# Mutating a minibinder against 3-dehydroquinate dehydratase

The target is a bacterial 3-dehydroquinate dehydratase: MKFLIINGPNLNLLGKRQPEIYGRVSLDEINQQLKSLAAEYRVALEFFQSNSEGEIIDVLHRAGTDKTDIDCIILNPGALTHYSYALADAVAAISIPVIEVHLSNIYGREKFRRESVVASVATGQITGFGPASYIAAFYAALYLLGKEMRRI

The starting design is an 84-residue minibinder: MKEEIVYEYAVRVELAPGEYSDGLVIFKNADLTEKYMDGNSLVTKYDVPEKDDRFEIALMHIFSALFPGKKVTIKEKRKRVWRN

Co-folded model of the target and the binder:
């Protein structure tokens, strides 16, 4: 069982810029938490972060081929969430479950930031729990794939 | 035409008295469609409200584990039928 963790634009700066607004937890710290959890459940992880819409689309396309063995994608699209129909089309074109995640509650923001064009084509969305949104998505992926969750 | 059931869960975590982390969990649940026989015909029932508690129970376990010792509440659960 293998999960692909995709982080969109500017998420490489998480925990480094404006920690009063975006929190002090870095993307590397989130990935370490995911690695620890994946080891417990014998899940292989692959991580990808890019500021390029096209690179994220290409990674999604490659993950959707028979050659990658990716069983689920956890995607934080960053700002692409609100306007990238190209990204949404890429998500819709693959058969792999995609769980969209956000650290902040995107539905409590400015009007143009209240919508996700990805949500309608994603398998699910988890938003508003900070770094815990990623961890909840990991468990949700186990649930979707019929994996018995260990007693926590 | 394809119909999907979508469940939305408004989840609250009380981090401290009066301090909350509020968010949404939204999932499509196409496998919760109830099926039964009506004469010789297989009928699909799209109204499966309270019977979808397996994922809700899983959510409570997930969030209780993520926030040990904190109060976790599903404040609201909404069901929608989506047609493509």
């Amino acid at each position: 069982m293998k999960f692909l963790i995709i982080n969109g634009p500017n998420l490489n700066l998480l925990g480094k810029r404006q920690p009063e607004i975006y929190g002090r937890v870095s993307l590397d710290e989130i990935n370490q938490q995911l690695k620890s959890l994946a080891a417990e459940y014998r899940v292989a992880l692959e991580f990808f972060q890019s500021n390029s819409e096209g690179e994220i689309i290409d990674v999604l396309h490659r993950a959707g081929t028979d050659k990658t063995d990716i069983d689920c994608i956890i995607l934080n699209p960053g700002a692409l969430t609100h306007y990238s129909y190209a990204l949404a089309d890429a998500v819709a074109a693959i058969s792999i479950p995609v769980i969209e995640v956000h650290l902040s509650n995107i539905y409590g923001r400015e009007k143009f930031r209240r919508e996700s064009v990805v949500a309608s084509v994603a398998t699910g969305q988890i938003t508003g729990f900070g770094p815990a949104s990623y961890i909840a998505a990991f468990y949700a992926a186990l649930y979707l794939l019929g994996k018995e969750m260990r007693r926590i | 035409m394809k119909e999907e059931i979508v469940y939305e869960y408004a989840v609250r975590v009380e981090l401290a008295p009066g301090e909350y982390s509020d968010g949404l969990v939204i999932f499509k649940n196409a496998d919760l469609t109830e099926k039964y026989m009506d004469g010789n015909s297989l009928v699909t029932k799209y109204d499966v409200p309270e019977k979808d508690d397996r994922f809700e129970i899983a959510l409570m376990h997930i969030f209780s584990a993520l926030f040990p010792g904190k109060k976790v509440t599903i404040k609201e659960k909404r069901k929608r039928v989506w047609r493509n």

All structures and outcomes described here are computed predictions, not measurements.

The site offers an exposed strand edge beside a largely nonpolar helical face. The binder's second strand and the following loop pair with that edge, making backbone hydrogen bonds from Leu24, Ile26 and Lys28 to target Thr127, Gln125 and Thr123. The binder's helix lies against target Phe129, Ile135, Ala136, Tyr139 and Tyr143.

Each mutant is made from, and compared with, the best binder so far, called the reference.

## Valine 11 to arginine and leucine 66 to isoleucine

Val11, in the binder's first strand, touches target Phe129, while Leu66 in its helix meets target Ile135 and Ala136. The mutant ranks far lower than the starting design and is discarded.

The binder shifts, Arg11 finds no lasting partner, and Ile66 trades target Ile135 for Phe129. A charge may be unwelcome beside this nonpolar patch, or a beta-branched residue may fit the helix poorly, but the two effects cannot be separated.

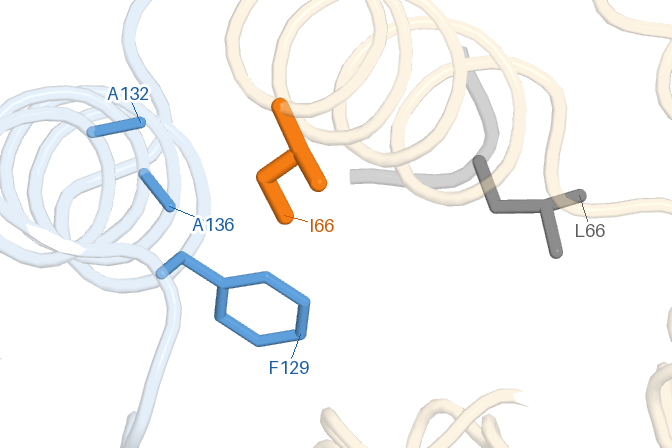
Leucine 66 to isoleucine near target Phe129, Ala132 and Ala136, with the old binder laid onto the new pose, the old side chain gray, the new one orange and target residues blue. Throughout, dashed lines are the polar contacts of just the one model drawn; a bond that most other predictions lack is treated as absent in the text.

## Phenylalanine 27 to leucine

From the binder's second strand, Phe27 reaches target Ile99, Thr123, Gly124, Ile126, Ala140 and Leu144. Predicted affinity falls with leucine, so phenylalanine stays.

Leu27 retains only the contact with target Leu144. It probably lacks the reach and breadth that let the ring bridge the target's strand and helix.

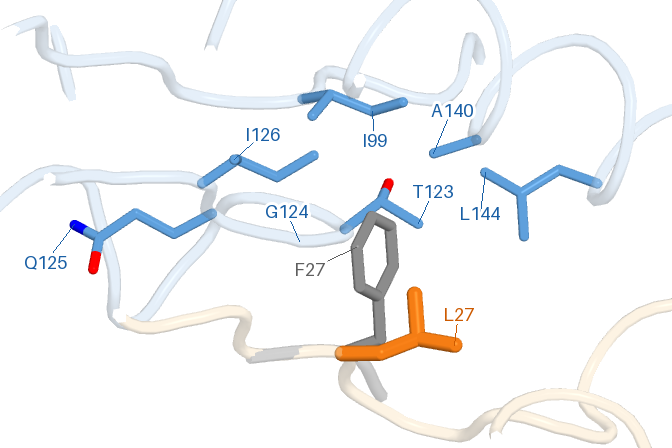
Phenylalanine 27 to leucine among target residues including Ile99, Ile126, Ala140 and Leu144.

## Leucine 24 to methionine

Binder Leu24 rests against target Tyr107 and pairs its backbone with Thr127. The mutant scores above the reference and replaces it.

Met24 keeps both interactions. Nearby, the backbone of binder Asp22 gains a hydrogen bond to target Asn105, and binder Ile26 meets target Phe112. Flexible, unbranched methionine may help its neighbours settle in this particular design.

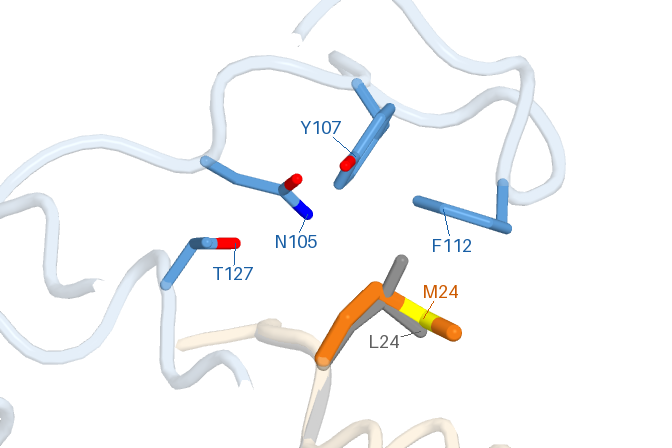
Leucine 24 to methionine beside target Asn105, Tyr107, Phe112 and Thr127.

## Methionine 24 to leucine and glutamate 56 to leucine

Binder Met24 contacts target Tyr107 and Thr127, whereas Glu56 in the binder's helix has no stable contact. Together the mutations rank lower, and neither is kept.

Leu24 preserves the local interactions and Leu56 stays off the target, but binder Ile26 loses target Phe112. This is consistent with undoing the previous gain, although position 56 may contribute.

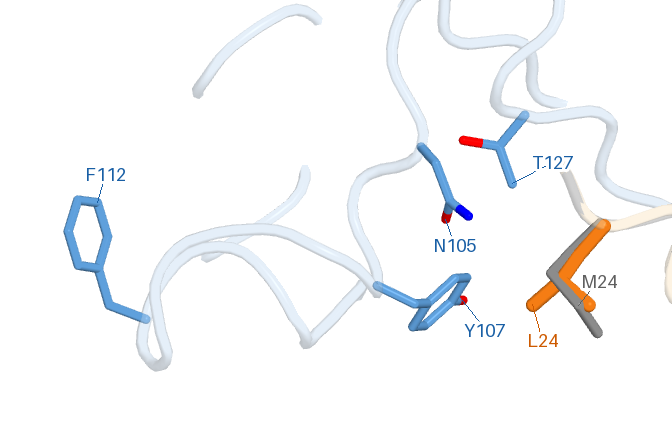
Methionine 24 to leucine beside target Asn105, Tyr107, Phe112 and Thr127.

## Phenylalanine 67 to leucine

Phe67, in the loop after the binder's helix, covers target Ala132. Predicted affinity falls sharply, and the reference stands.

Leu67 makes no persistent contact. Binder Val25 gains target Phe129, but binder Ile26 and Phe63 lose target Phe112 and Ala136, respectively. The large ring likely fills space beside the small alanine and helps seat the helix.

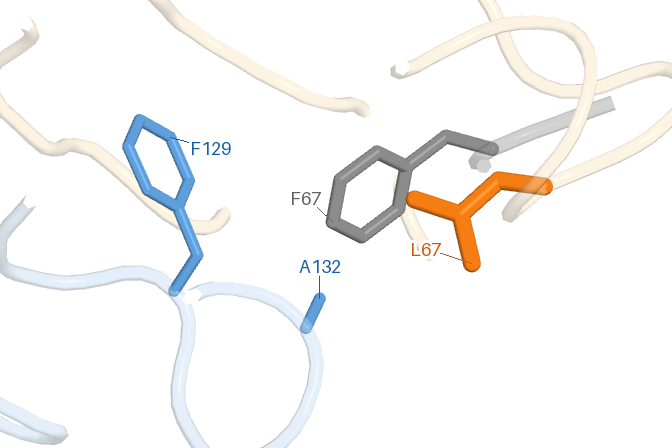
Phenylalanine 67 to leucine near target Phe129 and Ala132.

## Isoleucine 26 to leucine and arginine 80 to tyrosine

Binder Ile26 lies against target Phe112 and Gln125, while Arg80, in the binder's fifth strand, has no regular partner. This mutant scores below the reference and is set aside.

Leu26 keeps only its backbone bond to target Gln125, and Tyr80 adds no contact. Binder Phe27 also loses target Ile99, Gly124 and Ile126. Looser packing along the strand may explain the result, though either mutation could be responsible.

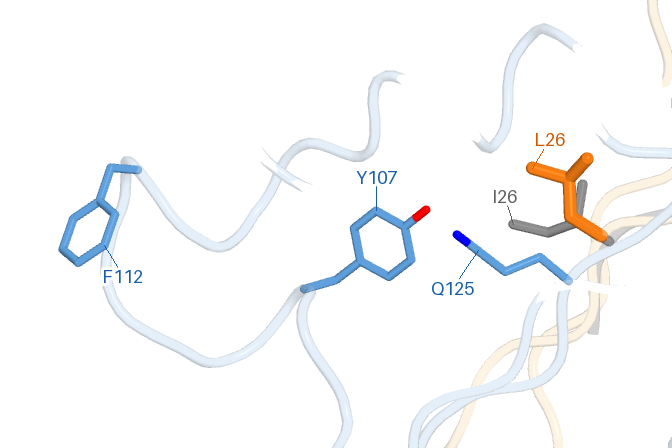
Isoleucine 26 to leucine near target Tyr107, Phe112 and Gln125.

## Arginine 54 to methionine and isoleucine 62 to leucine

In the binder's helix, Arg54 grazes target Tyr143, and Ile62 sits against target Ala136, Tyr139 and Met149. The pair ranks lower and is dropped.

Met54 does not engage the target, Leu62 loses target Met149, and binder Phe63 loses target Ala136. Leucine matches isoleucine in size but branches differently, so shape may matter here, although the loss of arginine clouds that inference.

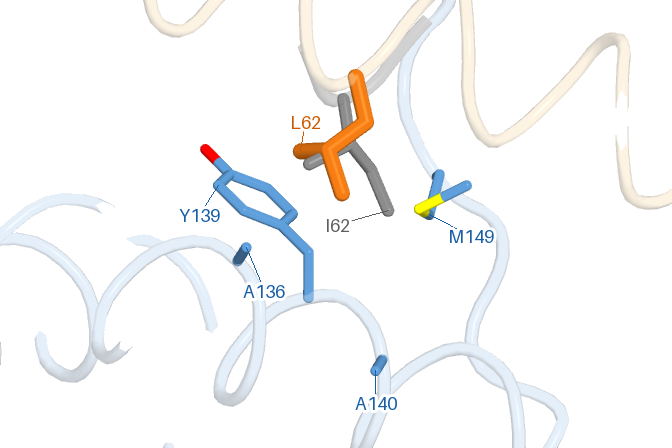
Isoleucine 62 to leucine facing target Ala136, Tyr139, Ala140 and Met149.

## Valine 11 to leucine and aspartate 38 to glutamate

Binder Val11 touches target Phe129, and Asp38, in the binder's third strand, makes no sustained contact. Predicted affinity rises, and both mutations enter the reference.

Leu11 still meets target Phe129, while Glu38 remains outside the interface. The longer nonpolar side chain might fit the ring more closely, but the unchanged contacts do not show which mutation helps.

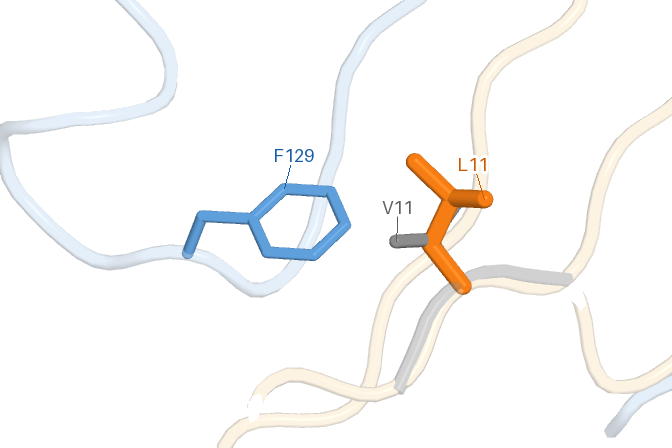
Valine 11 to leucine beside target Phe129.

## Aspartate 22 to tyrosine

Asp22, in the loop before the binder's second strand, only brushes target Asn105, Gly128 and Phe129. Tyrosine scores below it and is not retained.

Tyr22 has the same marginal contacts, and binder Phe27 regains target Thr123. These contacts do not explain the decline.

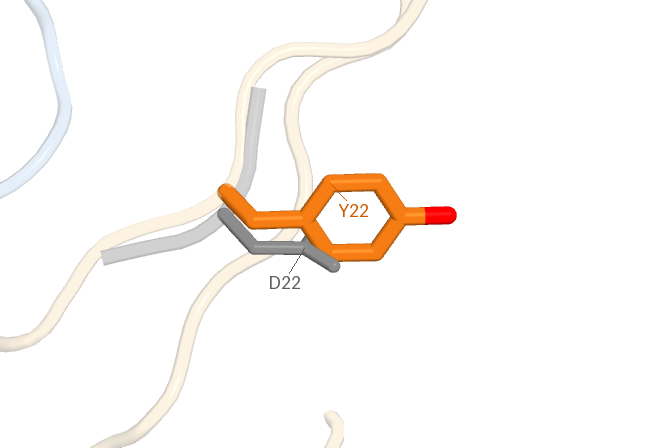
Aspartate 22 to tyrosine, with no target residue close enough to be drawn.

## Serine 21 to threonine and phenylalanine 63 to glutamine

Binder loop residue Ser21 hydrogen-bonds to the backbone of target Gly128, and Phe63 in the binder's helix presses against target Phe129 and Ala136. The mutant ranks far lower, leaving the reference unchanged.

No reliable bound arrangement emerges, so new contacts cannot be assigned. Placing a polar amide on a nonpolar patch is a plausible cause, but threonine's extra methyl group could also disturb the loop.

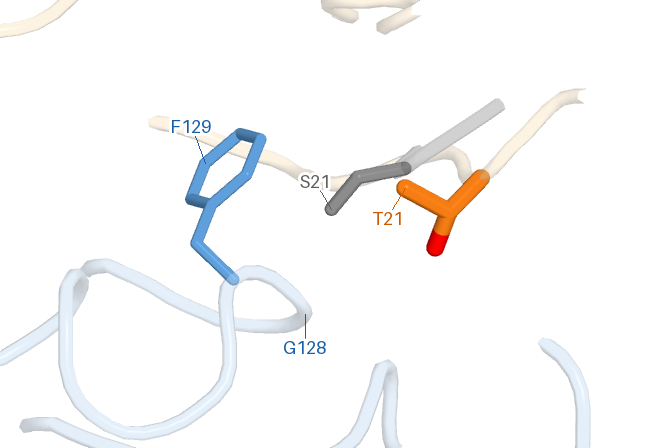
Serine 21 to threonine near target Gly128 and Phe129.

## Methionine 24 to leucine, with Leu11 and Glu38 present

Binder Met24 now touches target Tyr107 and Phe112 and pairs with Thr127. With leucine, predicted affinity is essentially unchanged, and Met24 stays.

Leu24 reproduces all these interactions. Methionine's earlier advantage therefore seems to depend on the surrounding sequence.

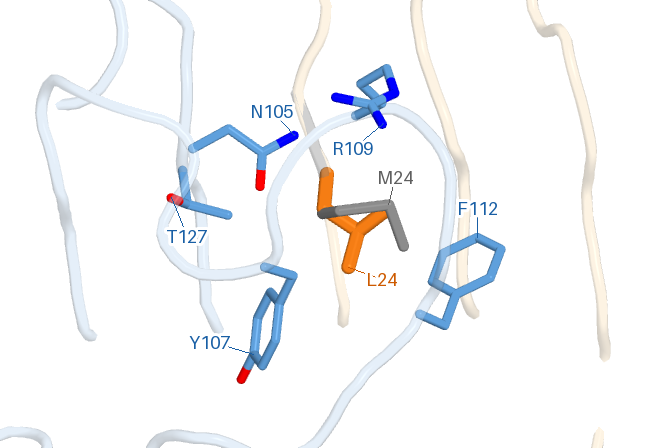
Methionine 24 to leucine among target Asn105, Tyr107, Arg109, Phe112 and Thr127.

## Aspartate 31 to valine

Asp31, in the binder's third strand, makes glancing contact with target Tyr143. The mutant scores far above the reference and takes its place.

Val31 has no lasting target contact itself, but the binder repositions. Its Asp22, Val25 and Lys28 gain packing against target Asn105, Phe129 and Thr123, respectively. Meanwhile its Glu8 leaves target Phe112, and its Leu11 and Val13 leave target Phe129. Valine suits strands better than aspartate and removes a charge near the interface, so the benefit is probably indirect.

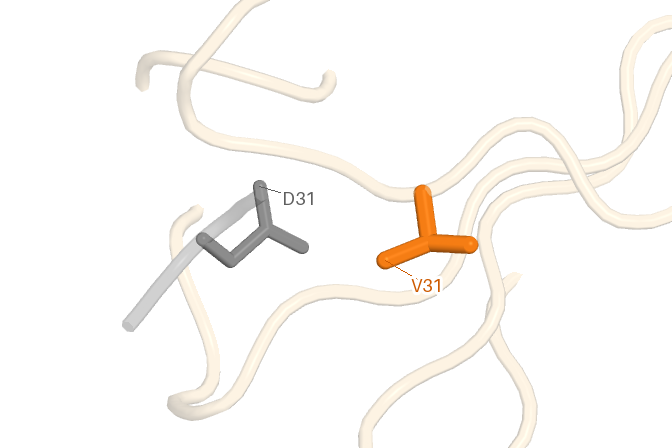
Aspartate 31 to valine, with the old binder laid onto the new pose and no target residue near enough to be drawn.

## Valine 25 to methionine and histidine 61 to glutamine

Val25 in the binder's pairing strand contacts target Ile126 and Phe129. His61 in its helix meets target Tyr139, Met149 and Ile152 and hydrogen-bonds to the Arg150 backbone. Predicted affinity falls, and both original residues remain.

Met25 loses target Phe129. Gln61 keeps the backbone bond and adds a hydrogen bond to target Tyr139, but loses Met149, which binder Ala58 picks up. Lost packing at either position may outweigh these gains.

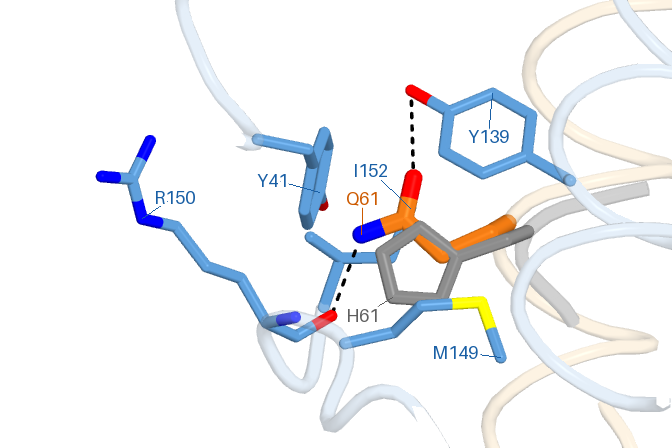
Histidine 61 to glutamine among target Tyr41, Tyr139, Met149, Arg150 and Ile152.

## Isoleucine 26 to arginine and isoleucine 62 to asparagine

Binder Ile26 now contributes only its backbone bond to target Gln125, while binder Ile62 covers target Ala136, Tyr139 and Ala140. The combination ranks lower and is rejected.

Arg26 adds a hydrogen bond to target Gln125. Asn62 touches target Ala136 and bonds to its backbone, but loses Tyr139 and Ala140. Burying an amide costs it interactions with water, and the new bonds may not repay both that cost and the lost packing.

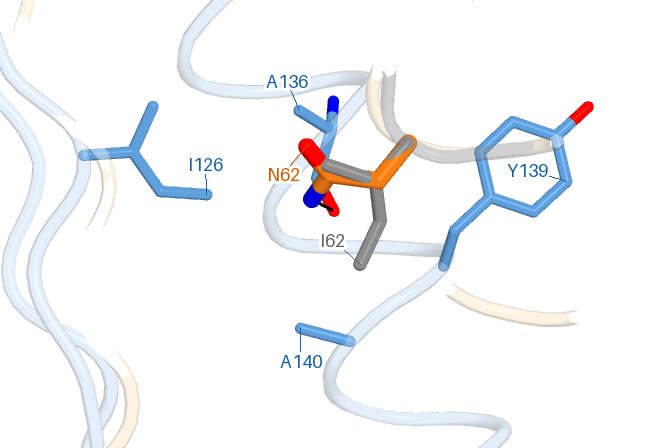
Isoleucine 62 to asparagine facing target Ile126, Ala136, Tyr139 and Ala140.

## Histidine 61 to tyrosine

Binder His61 lies among target Tyr139, Met149 and Ile152, bonded to the backbone of Arg150. Tyrosine scores about level with it, so histidine is kept.

Tyr61 preserves these interactions and adds packing against target Arg150. Either aromatic ring appears adequate here.

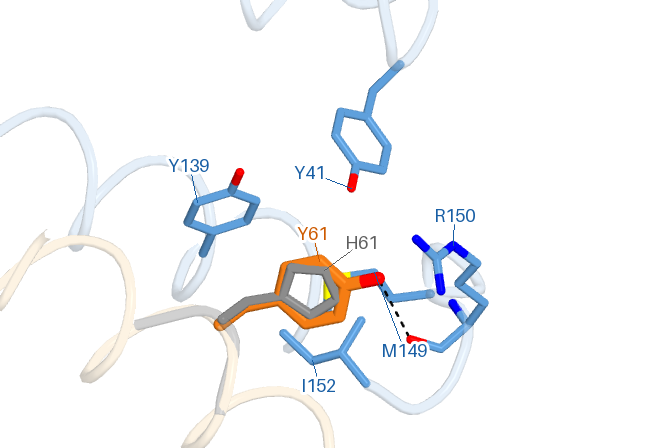
Histidine 61 to tyrosine among target Tyr41, Tyr139, Met149, Arg150 and Ile152.

## Methionine 24 to leucine, with Val31 present

In the shifted pose, binder Met24 both touches target Thr127 and pairs with its backbone. The mutant ranks about the same, and the reference is retained.

Leu24 keeps the backbone bond and leans on target Tyr107, while binder Asn29 gains a hydrogen bond to target Tyr143. Both side chains seem compatible with the strand pairing.

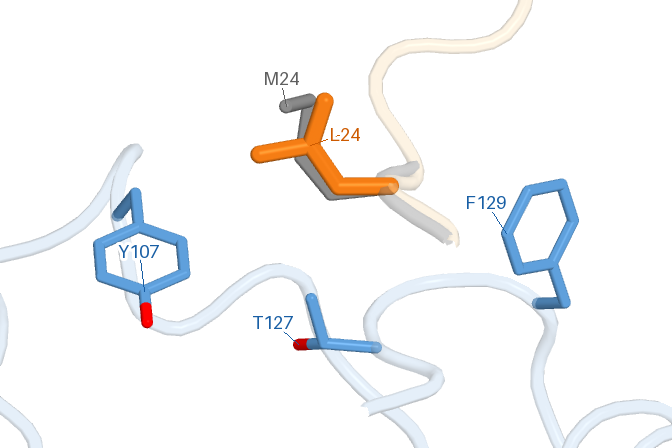
Methionine 24 to leucine near target Tyr107, Thr127 and Phe129.

## Isoleucine 26 to aspartate

Binder Ile26 holds target Gln125 through its backbone alone. Predicted affinity hardly moves, and the mutation is not carried forward.

Asp26 makes the same bond, suggesting that this side chain matters little in the current pose. That tolerance points to Asn62 as the likelier problem in the earlier double mutant, although Arg26 is untested alone.

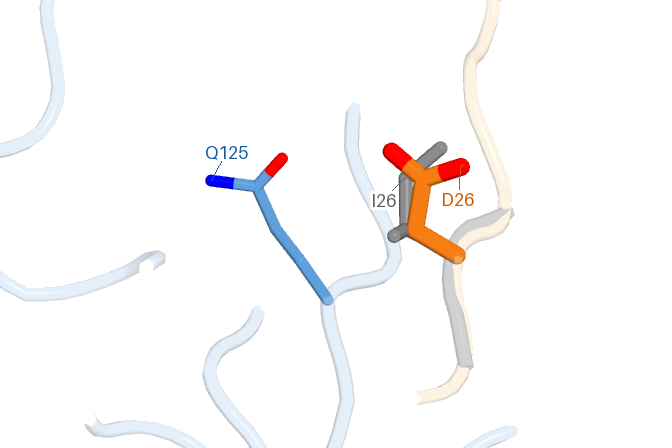
Isoleucine 26 to aspartate beside target Gln125.

## The resulting design and what the target favors

The best design overall is: MKEEIVYEYALRVELAPGEYSDGMVIFKNAVLTEKYMEGNSLVTKYDVPEKDDRFEIALMHIFSALFPGKKVTIKEKRKRVWRN

It carries valine 11 to leucine, leucine 24 to methionine, aspartate 31 to valine and aspartate 38 to glutamate, and ranks far higher than the start, with a confidently predicted interface.

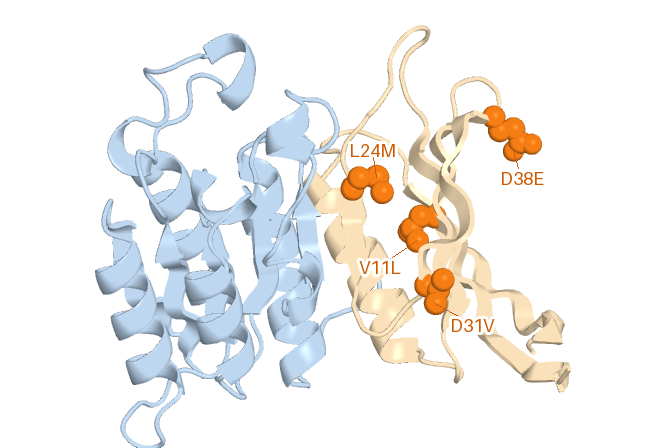
The whole final complex, with the target pale blue, the binder pale orange and side chains that differ from the start as orange spheres.

The predictions favor a binder that pairs with the target's strand edge and covers the adjacent helix with nonpolar side chains. Binder positions 24, 26 and 28 supply the backbone bonds. In the final pose, methionine or leucine serves at 24 and isoleucine or aspartate at 26, while Val25 packs against target Ile126 and Phe129. Valine is strongly preferred to aspartate at binder position 31, apparently for its effect on the pose.

Along the binder's helix, the predictions favor histidine or tyrosine at 61, against target Tyr139 and Met149, and phenylalanine just beyond the helix at 67. Binder residues 52, 54, 55 and 58 gather around target Tyr143. Double mutants suggest, less firmly, keeping binder Ile62, Phe63 and Leu66. Phenylalanine also outranks leucine at binder position 27, although both it and Phe63 are tested only in the earlier pose and are not among the final contacts.

The changes to avoid, on these predictions, are shrinking those rings, placing tyrosine at binder position 22 and, probably, giving up nonpolar packing for extra hydrogen bonds.